Designing a nanobody against a bacterial mRNA interferase

The target is a bacterial mRNA interferase, an enzyme that cuts messenger RNA. The binding site spans a loop, a short strand and the face of a neighbouring helix.

Target sequence: MATFVPRKGDFVELSFRPDHGHEQHGRRPALVVSNDLFQRATGLCVVCPITRTDRKHPFHVPIPAGLGVDGVVLTDQVRSVDARAREARRLGRAPDALLDEVLAILDAVLF

Starting nanobody: QVQLQESGGGLVQAGGSLRLSCAASGNTRRLSPMGWYRQAPGKEREFVAAIYLTGTTNYADSVKGRFTISRDNAKNTVYLQMNSLKPEDTAVYYCASVVYNYWGQGTQVTVSS

Computed backbone of the complex, before any changes:
Amino acid sequence: MATFVPRKGDFVELSFRPDHGHEQHGRRPALVVSNDLFQRATGLCVVCPITRTDRKHPFHVPIPAGLGVDGVVLTDQVRSVDARAREARRLGRAPDALLDEVLAILDAVLF
Amino acid sequence: QVQLQESGGGLVQAGGSLRLSCAASGNTRRLSPMGWYRQAPGKEREFVAAIYLTGTTNYADSVKGRFTISRDNAKNTVYLQMNSLKPEDTAVYYCASVVYNYWGQGTQVTVSS
């Protein structure tokens, strides 16, 4: 049984909890934005969900073509998750430019 | 800390072209995404185009195929090439980094029929 440990910049697939009374599709992509120290110390990771619906919102960052993950990174939906409990699987790595843009927007939101 | 200066507006005949420029100065290292917005008289400001650090671009449906946003990182300048202009494109055009709430003063574009 292989243990996957998320790293900053990983595209991952995660199980999301179904809402009561809603039809939920359980697995969605996300971008890991937390560093290794945080993840080792807490057992959690911080992610931005990814969706295929692009509403051209300034806080949503389009993913470049050709990466095997399509859509936009939702910086406005950043959240802390237990990646193991959500059965995380690595889908690939984000290019540095994409990660840098997401981190810059999170910085603008927080400070 | 950041100043945005638009230029390149003017009067043009329908079917013509203009190129808008947006020069950024100050602390510009994290100035992304950059975009263009426009406001016609009596209307709300509307999205036109955006460019991201990845090079990815987005356009409003009304301008797709006619307008092109680009960036020259060496000059800290973002451009909007506007082709096949229509009277409906008449507006004040603003350069912006909306995430940081930085806006230029606007440049007038007038398209005559």

Numbering runs sequentially along each chain, without an antibody scheme. The nanobody's CDR2 lies across the target's strand and helix, CDR1 meets the helix, and CDR3 touches both helix and loop. All structures here are computed, and every outcome reflects a model's rating of the interface rather than a measurement. Each variant is made from the template, the best design so far, and compared with it.

What does Tyr52Leu do in CDR2? Predicted binding is weaker. The binder's tyrosine rests against the target's Val61, Pro62 and Glu101, whereas the leucine variant has no reliable placement. Leucine is hydrophobic, but may lack the breadth to cover both strand and helix.

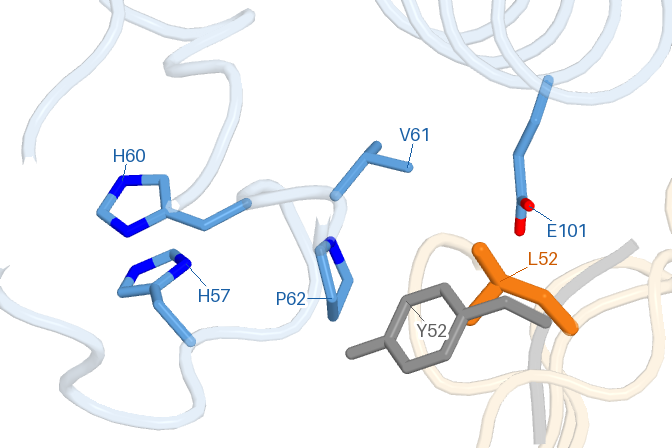
Tyr52Leu, laid onto the template's pose, with the old side chain gray, the new one orange and target residues blue, including Val61, Pro62 and Glu101. In every panel, a dashed line is a polar contact in that particular model; some don't hold up in repeat predictions, and the text doesn't count them.

How does Tyr52Arg fare? It scores below the template. Arginine could in principle pair with the target's Glu101, but the model finds no convincing arrangement. A flexible, charged chain is probably a poor substitute for a ring against Val61 and Pro62.

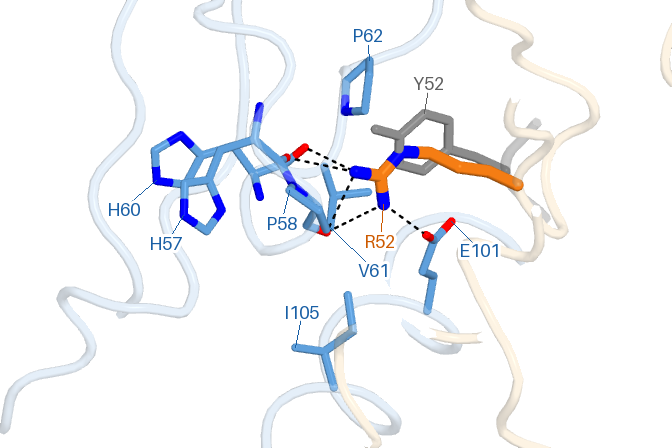
Tyr52Arg with the target's Val61, Pro62 and Glu101.

What about Thr56Tyr, further along CDR2? The predicted effect is negative. Threonine sits against the target's Pro62, and with tyrosine the docking becomes uncertain. Aromatic rings often stack well on proline, but this one may be too bulky for the spot.

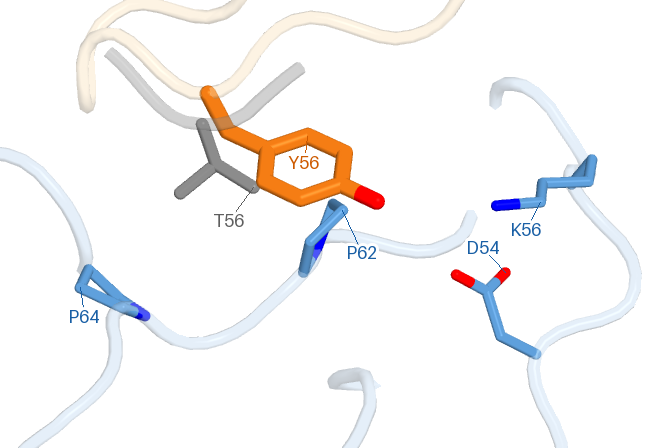
Thr56Tyr with the target's Asp54, Lys56, Pro62 and Pro64.

What follows from Arg29Ser in CDR1? Predicted binding is stronger, and this variant becomes the template. Neither arginine nor serine touches the target consistently, and the binder's Val99 loses its contact with the target's Pro58. The contacts do not explain the gain, though an indirect effect on CDR1's shape or charge is possible.

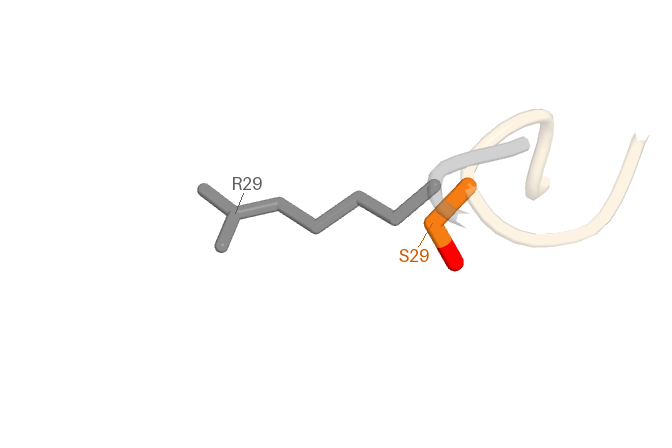
Arg29Ser, with no target residue near enough to be drawn.

How does the model judge Leu53Phe in CDR2? The variant is far less likely to bind. Leucine lies against Asp100 and Glu101 on the target's helix, and its backbone hydrogen-bonds to Glu101. Phenylalanine yields no trustworthy complex, perhaps because its rigid ring fits the helix less closely.

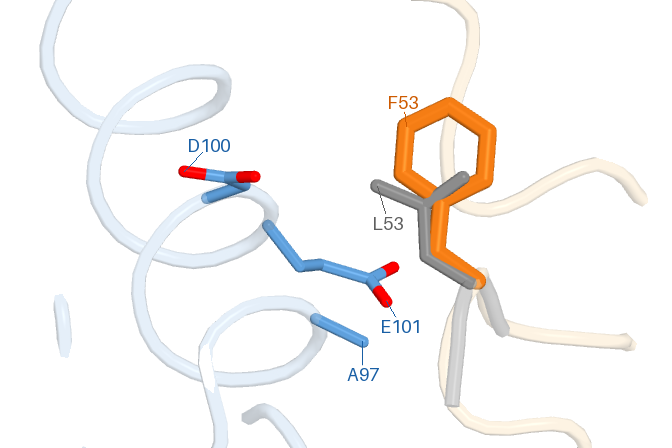
Leu53Phe with the target's Ala97, Asp100 and Glu101.

What happens with Val98Tyr in CDR3? It scores far below the template. Valine makes a compact hydrophobic contact with the target's Pro58, while the tyrosine variant cannot be placed with confidence. There may be little room for a large side chain beside this target loop.

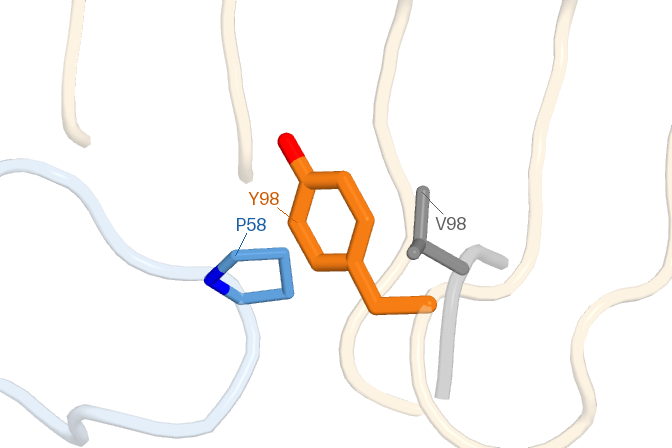
Val98Tyr with the target's Pro58.

What is the effect of Arg30Trp in CDR1? Predicted binding is much stronger, and the change joins Arg29Ser in the template. Arg30, which starts out against the target's Ala104, forms a salt bridge with the target's Asp107 once Ser29 is present. Tryptophan gives that up and makes no lasting target contact itself.

Elsewhere, the binder's Pro33 now meets the target's Glu101, and its Leu53 reaches the target's Ala97. The benefit therefore seems indirect, perhaps a better seating of CDR1 and CDR2 on the helix.

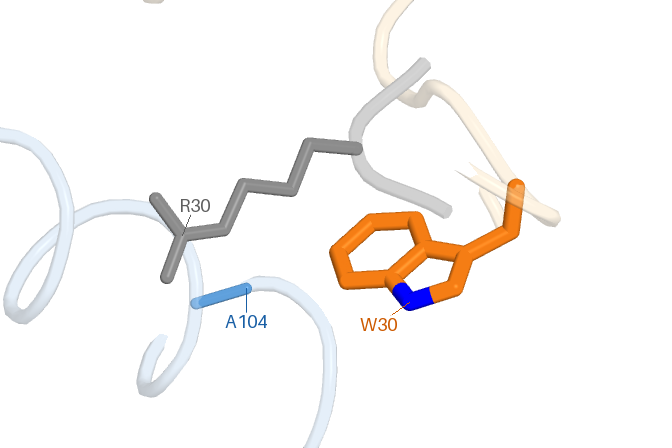
Arg30Trp with the target's Ala104, the previous binder laid onto the new pose.

Where does Thr56Leu leave the design? It scores about level with the template and is not kept. Leucine extends threonine's contact with the target's Pro62 to Ile63 and Pro64. At the target's Lys56, a salt bridge from the binder's Asp61 appears while a hydrogen bond from its Asn58 disappears. The position seems to accept a medium-sized side chain, but touching more residues brings no clear predicted gain.

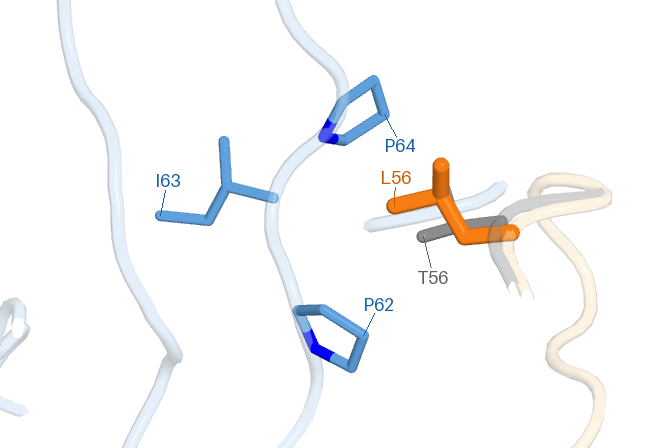
Thr56Leu with the target's Pro62, Ile63 and Pro64.

How does Tyr52Leu behave now that Ser29 and Trp30 are present? It is predicted to be very harmful. The tyrosine's contacts with the target's Val61, Pro62 and Glu101 again give way to an uncertain pose. The CDR1 changes apparently do not relieve the need for this ring.

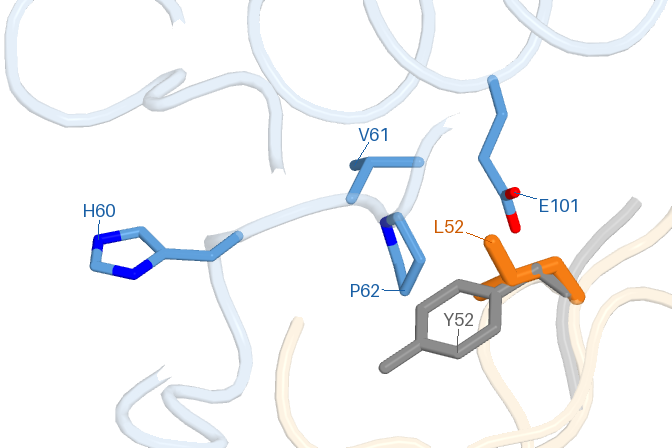
Tyr52Leu, laid onto the template's pose, with the target's His60, Val61, Pro62 and Glu101.

What comes of Thr54Leu in CDR2? Predicted binding is much weaker. Leucine touches the same target residues as threonine, Pro64, Ala97 and Leu98, but its neighbours shift. The binder's Pro33 leaves the target's Glu101 and Ile105 for Pro58, and its Leu53 loses Ala97.

The binder's Ser32 gains packing against the target's Glu101, and its Tyr52 a hydrogen bond to the backbone of the target's His57, without making up the loss. The larger side chain may wedge the binder out of its fit along the helix.

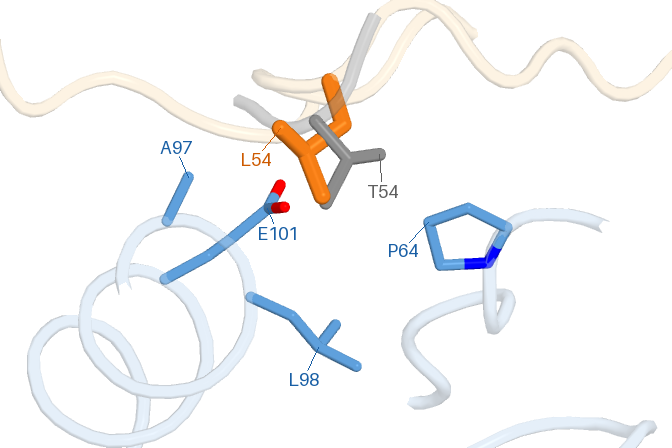
Thr54Leu with the target's Pro64, Ala97, Leu98 and Glu101.

And Val98Leu in CDR3? The predicted effect is strongly negative. Leucine keeps valine's contact with the target's Pro58, and the binder's Asp61 gains a salt bridge to the target's Lys56. However, the binder's Pro33, Leu53 and Asn58 lose their links to the target's Glu101, Ala97 and, by hydrogen bond, Lys56, respectively. Even a little extra length here seems to disturb the wider interface.

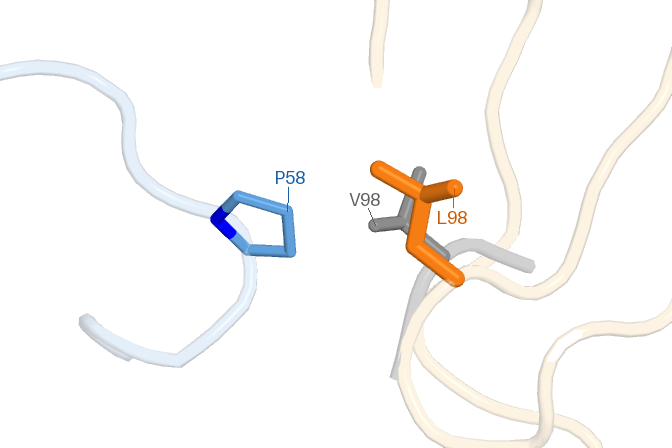
Val98Leu with the target's Pro58.

What does Val98Pro do at the same position? It scores above the template and is carried forward with Arg29Ser + Arg30Trp. Proline sits against the target's Pro58 as valine does, and the binder's adjacent Val99 regains its own contact with Pro58. Compact and conformationally restricted, proline may hold CDR3 in a suitable shape without the bulk of leucine or tyrosine.

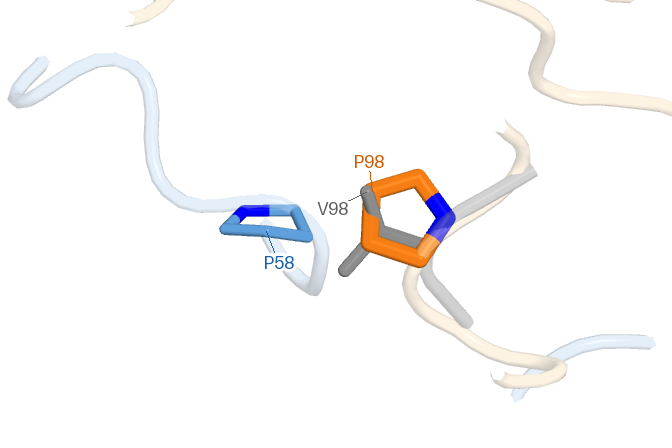
Val98Pro with the target's Pro58.

How does Leu53Phe fare on this template? Predicted binding is far weaker. Phenylalanine keeps the packing and backbone hydrogen bond with the target's Glu101, but drops leucine's contacts with Ala97 and Asp100. The binder's Pro33 also parts from Glu101. This suggests that leucine's branched shape follows the helix better than a flat ring does.

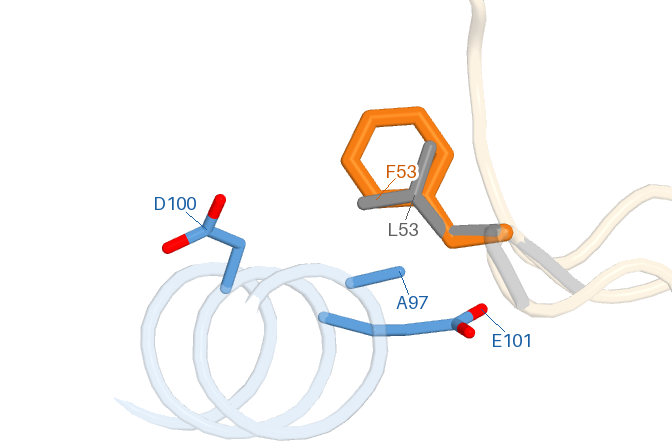
Leu53Phe with the target's Ala97, Asp100 and Glu101.

What happens with Tyr100Leu in CDR3? By the model, the variant is much less likely to bind. Leucine still touches the target's Ala108, as tyrosine does, but the binder's Pro33 loses the target's Glu101 and its Leu53 loses Ala97. The broad tyrosine may brace the binder at this end of the helix, supporting contacts further along.

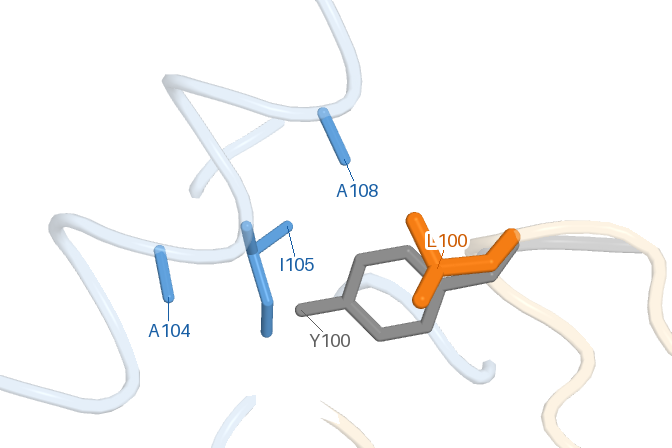
Tyr100Leu with the target's Ala104, Ile105 and Ala108.

What about Tyr52Gln in CDR2? It scores far below the template, and no dependable pose emerges. Glutamine can form hydrogen bonds, but offers little of the flat surface that tyrosine presents to the target's Val61, Pro62 and Glu101. With hydrophobic, charged and polar replacements all predicted to bind more weakly, the ring is the likeliest missing feature.

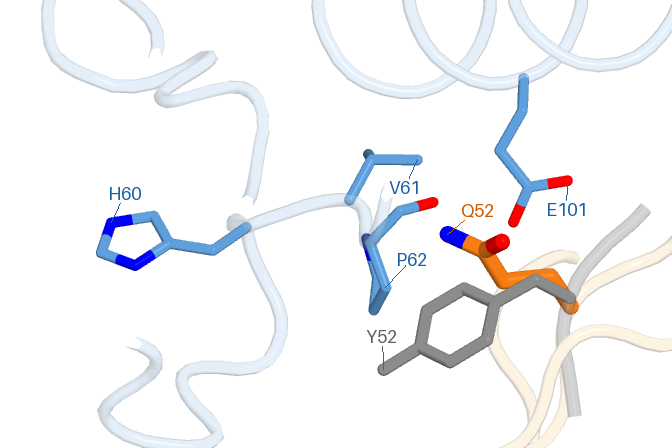
Tyr52Gln with the target's His60, Val61, Pro62 and Glu101.

What is the result of Thr54Arg? The change is predicted to be highly harmful. Threonine nestles among the target's Pro64, Ala97 and Leu98, whereas arginine leaves the binder's placement in doubt. Despite acidic target residues nearby, this nonpolar niche seems too small for arginine, as for leucine, and would poorly accommodate its charge.

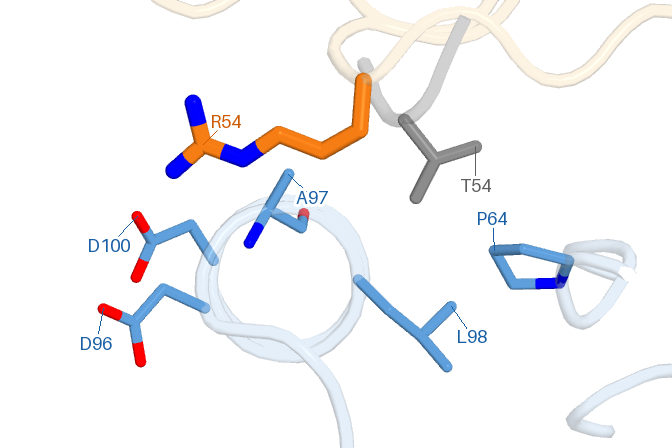
Thr54Arg, laid onto the template's pose, with the target's Pro64, Asp96, Ala97, Leu98 and Asp100.

How does the model rate Tyr100Ile? Predicted binding is much weaker. Isoleucine only grazes the target's Ala108, on which tyrosine rests, and the binder's Pro33 loses the target's Glu101. A new hydrogen bond from the binder's Tyr52 to the backbone of the target's His60 does not compensate. As with leucine, a smaller aliphatic side chain seems unable to supply the ring's support.

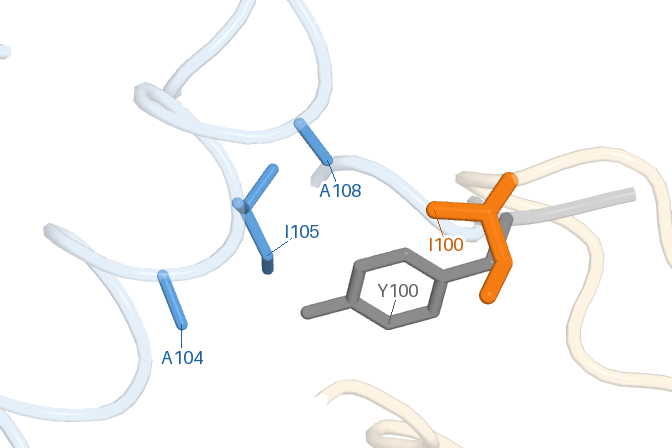
Tyr100Ile with the target's Ala104, Ile105 and Ala108.

What does Asn58Arg do in CDR2? The predicted effect is sharply negative. Asparagine hydrogen-bonds to the target's Asp54 and Lys56 and lies against that lysine, while the arginine variant has no well-defined position on the target. Arginine might attract Asp54, but it is much longer and would bring positive charge close to Lys56.

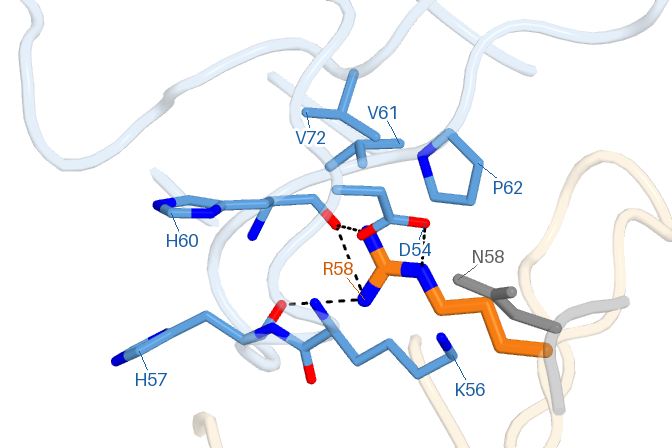
Asn58Arg with target residues including Asp54, Lys56 and His57.

The best design overall is Arg29Ser + Arg30Trp + Val98Pro. It scores far above the starting nanobody, and its interface is confidently modelled.

Final sequence: QVQLQESGGGLVQAGGSLRLSCAASGNTSWLSPMGWYRQAPGKEREFVAAIYLTGTTNYADSVKGRFTISRDNAKNTVYLQMNSLKPEDTAVYYCASPVYNYWGQGTQVTVSS

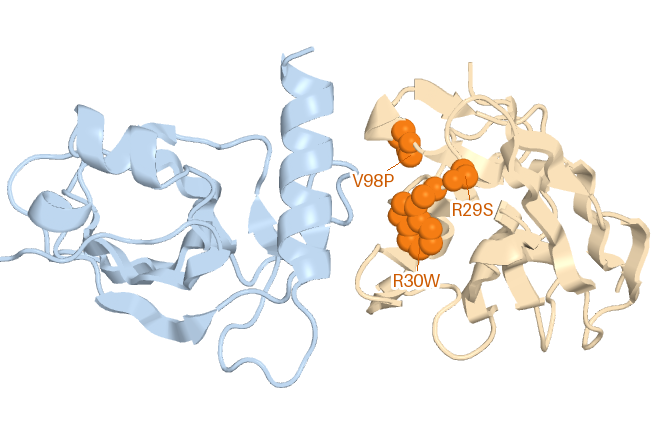
The final complex, with the target pale blue, the binder pale orange and the side chains that differ from the start as orange spheres.

Against this target, the predictions favor an interface built around CDR2. They prefer the binder's aromatic Tyr52 across the target's Val61, Pro62 and Glu101, branched Leu53 along the helix, small Thr54 in the niche by Ala97, and short, neutral Asn58 at Asp54 and Lys56. Binder position 56 accepts threonine or leucine. Further modelled support, untested by changes, comes from the binder's Ser32 and Pro33 at the helix and its Phe47 and Tyr59 at the target's Lys56.

In CDR3, the predictions favor compact proline at 98 against the target's Pro58, with Val99 beside it, and tyrosine at 100 over the target's Ala108. In CDR1, they prefer serine at 29 and tryptophan at 30 to the arginines, although neither holds the target directly. They argue against replacing Tyr52 or Tyr100 with non-aromatic side chains, adding bulk at binder positions 53, 54 or 98, and placing tyrosine at 56 or arginine at 58. Above all, they favor preserving the close fit around the target's Ala97 and Glu101, which loosens in several variants with much weaker predicted binding.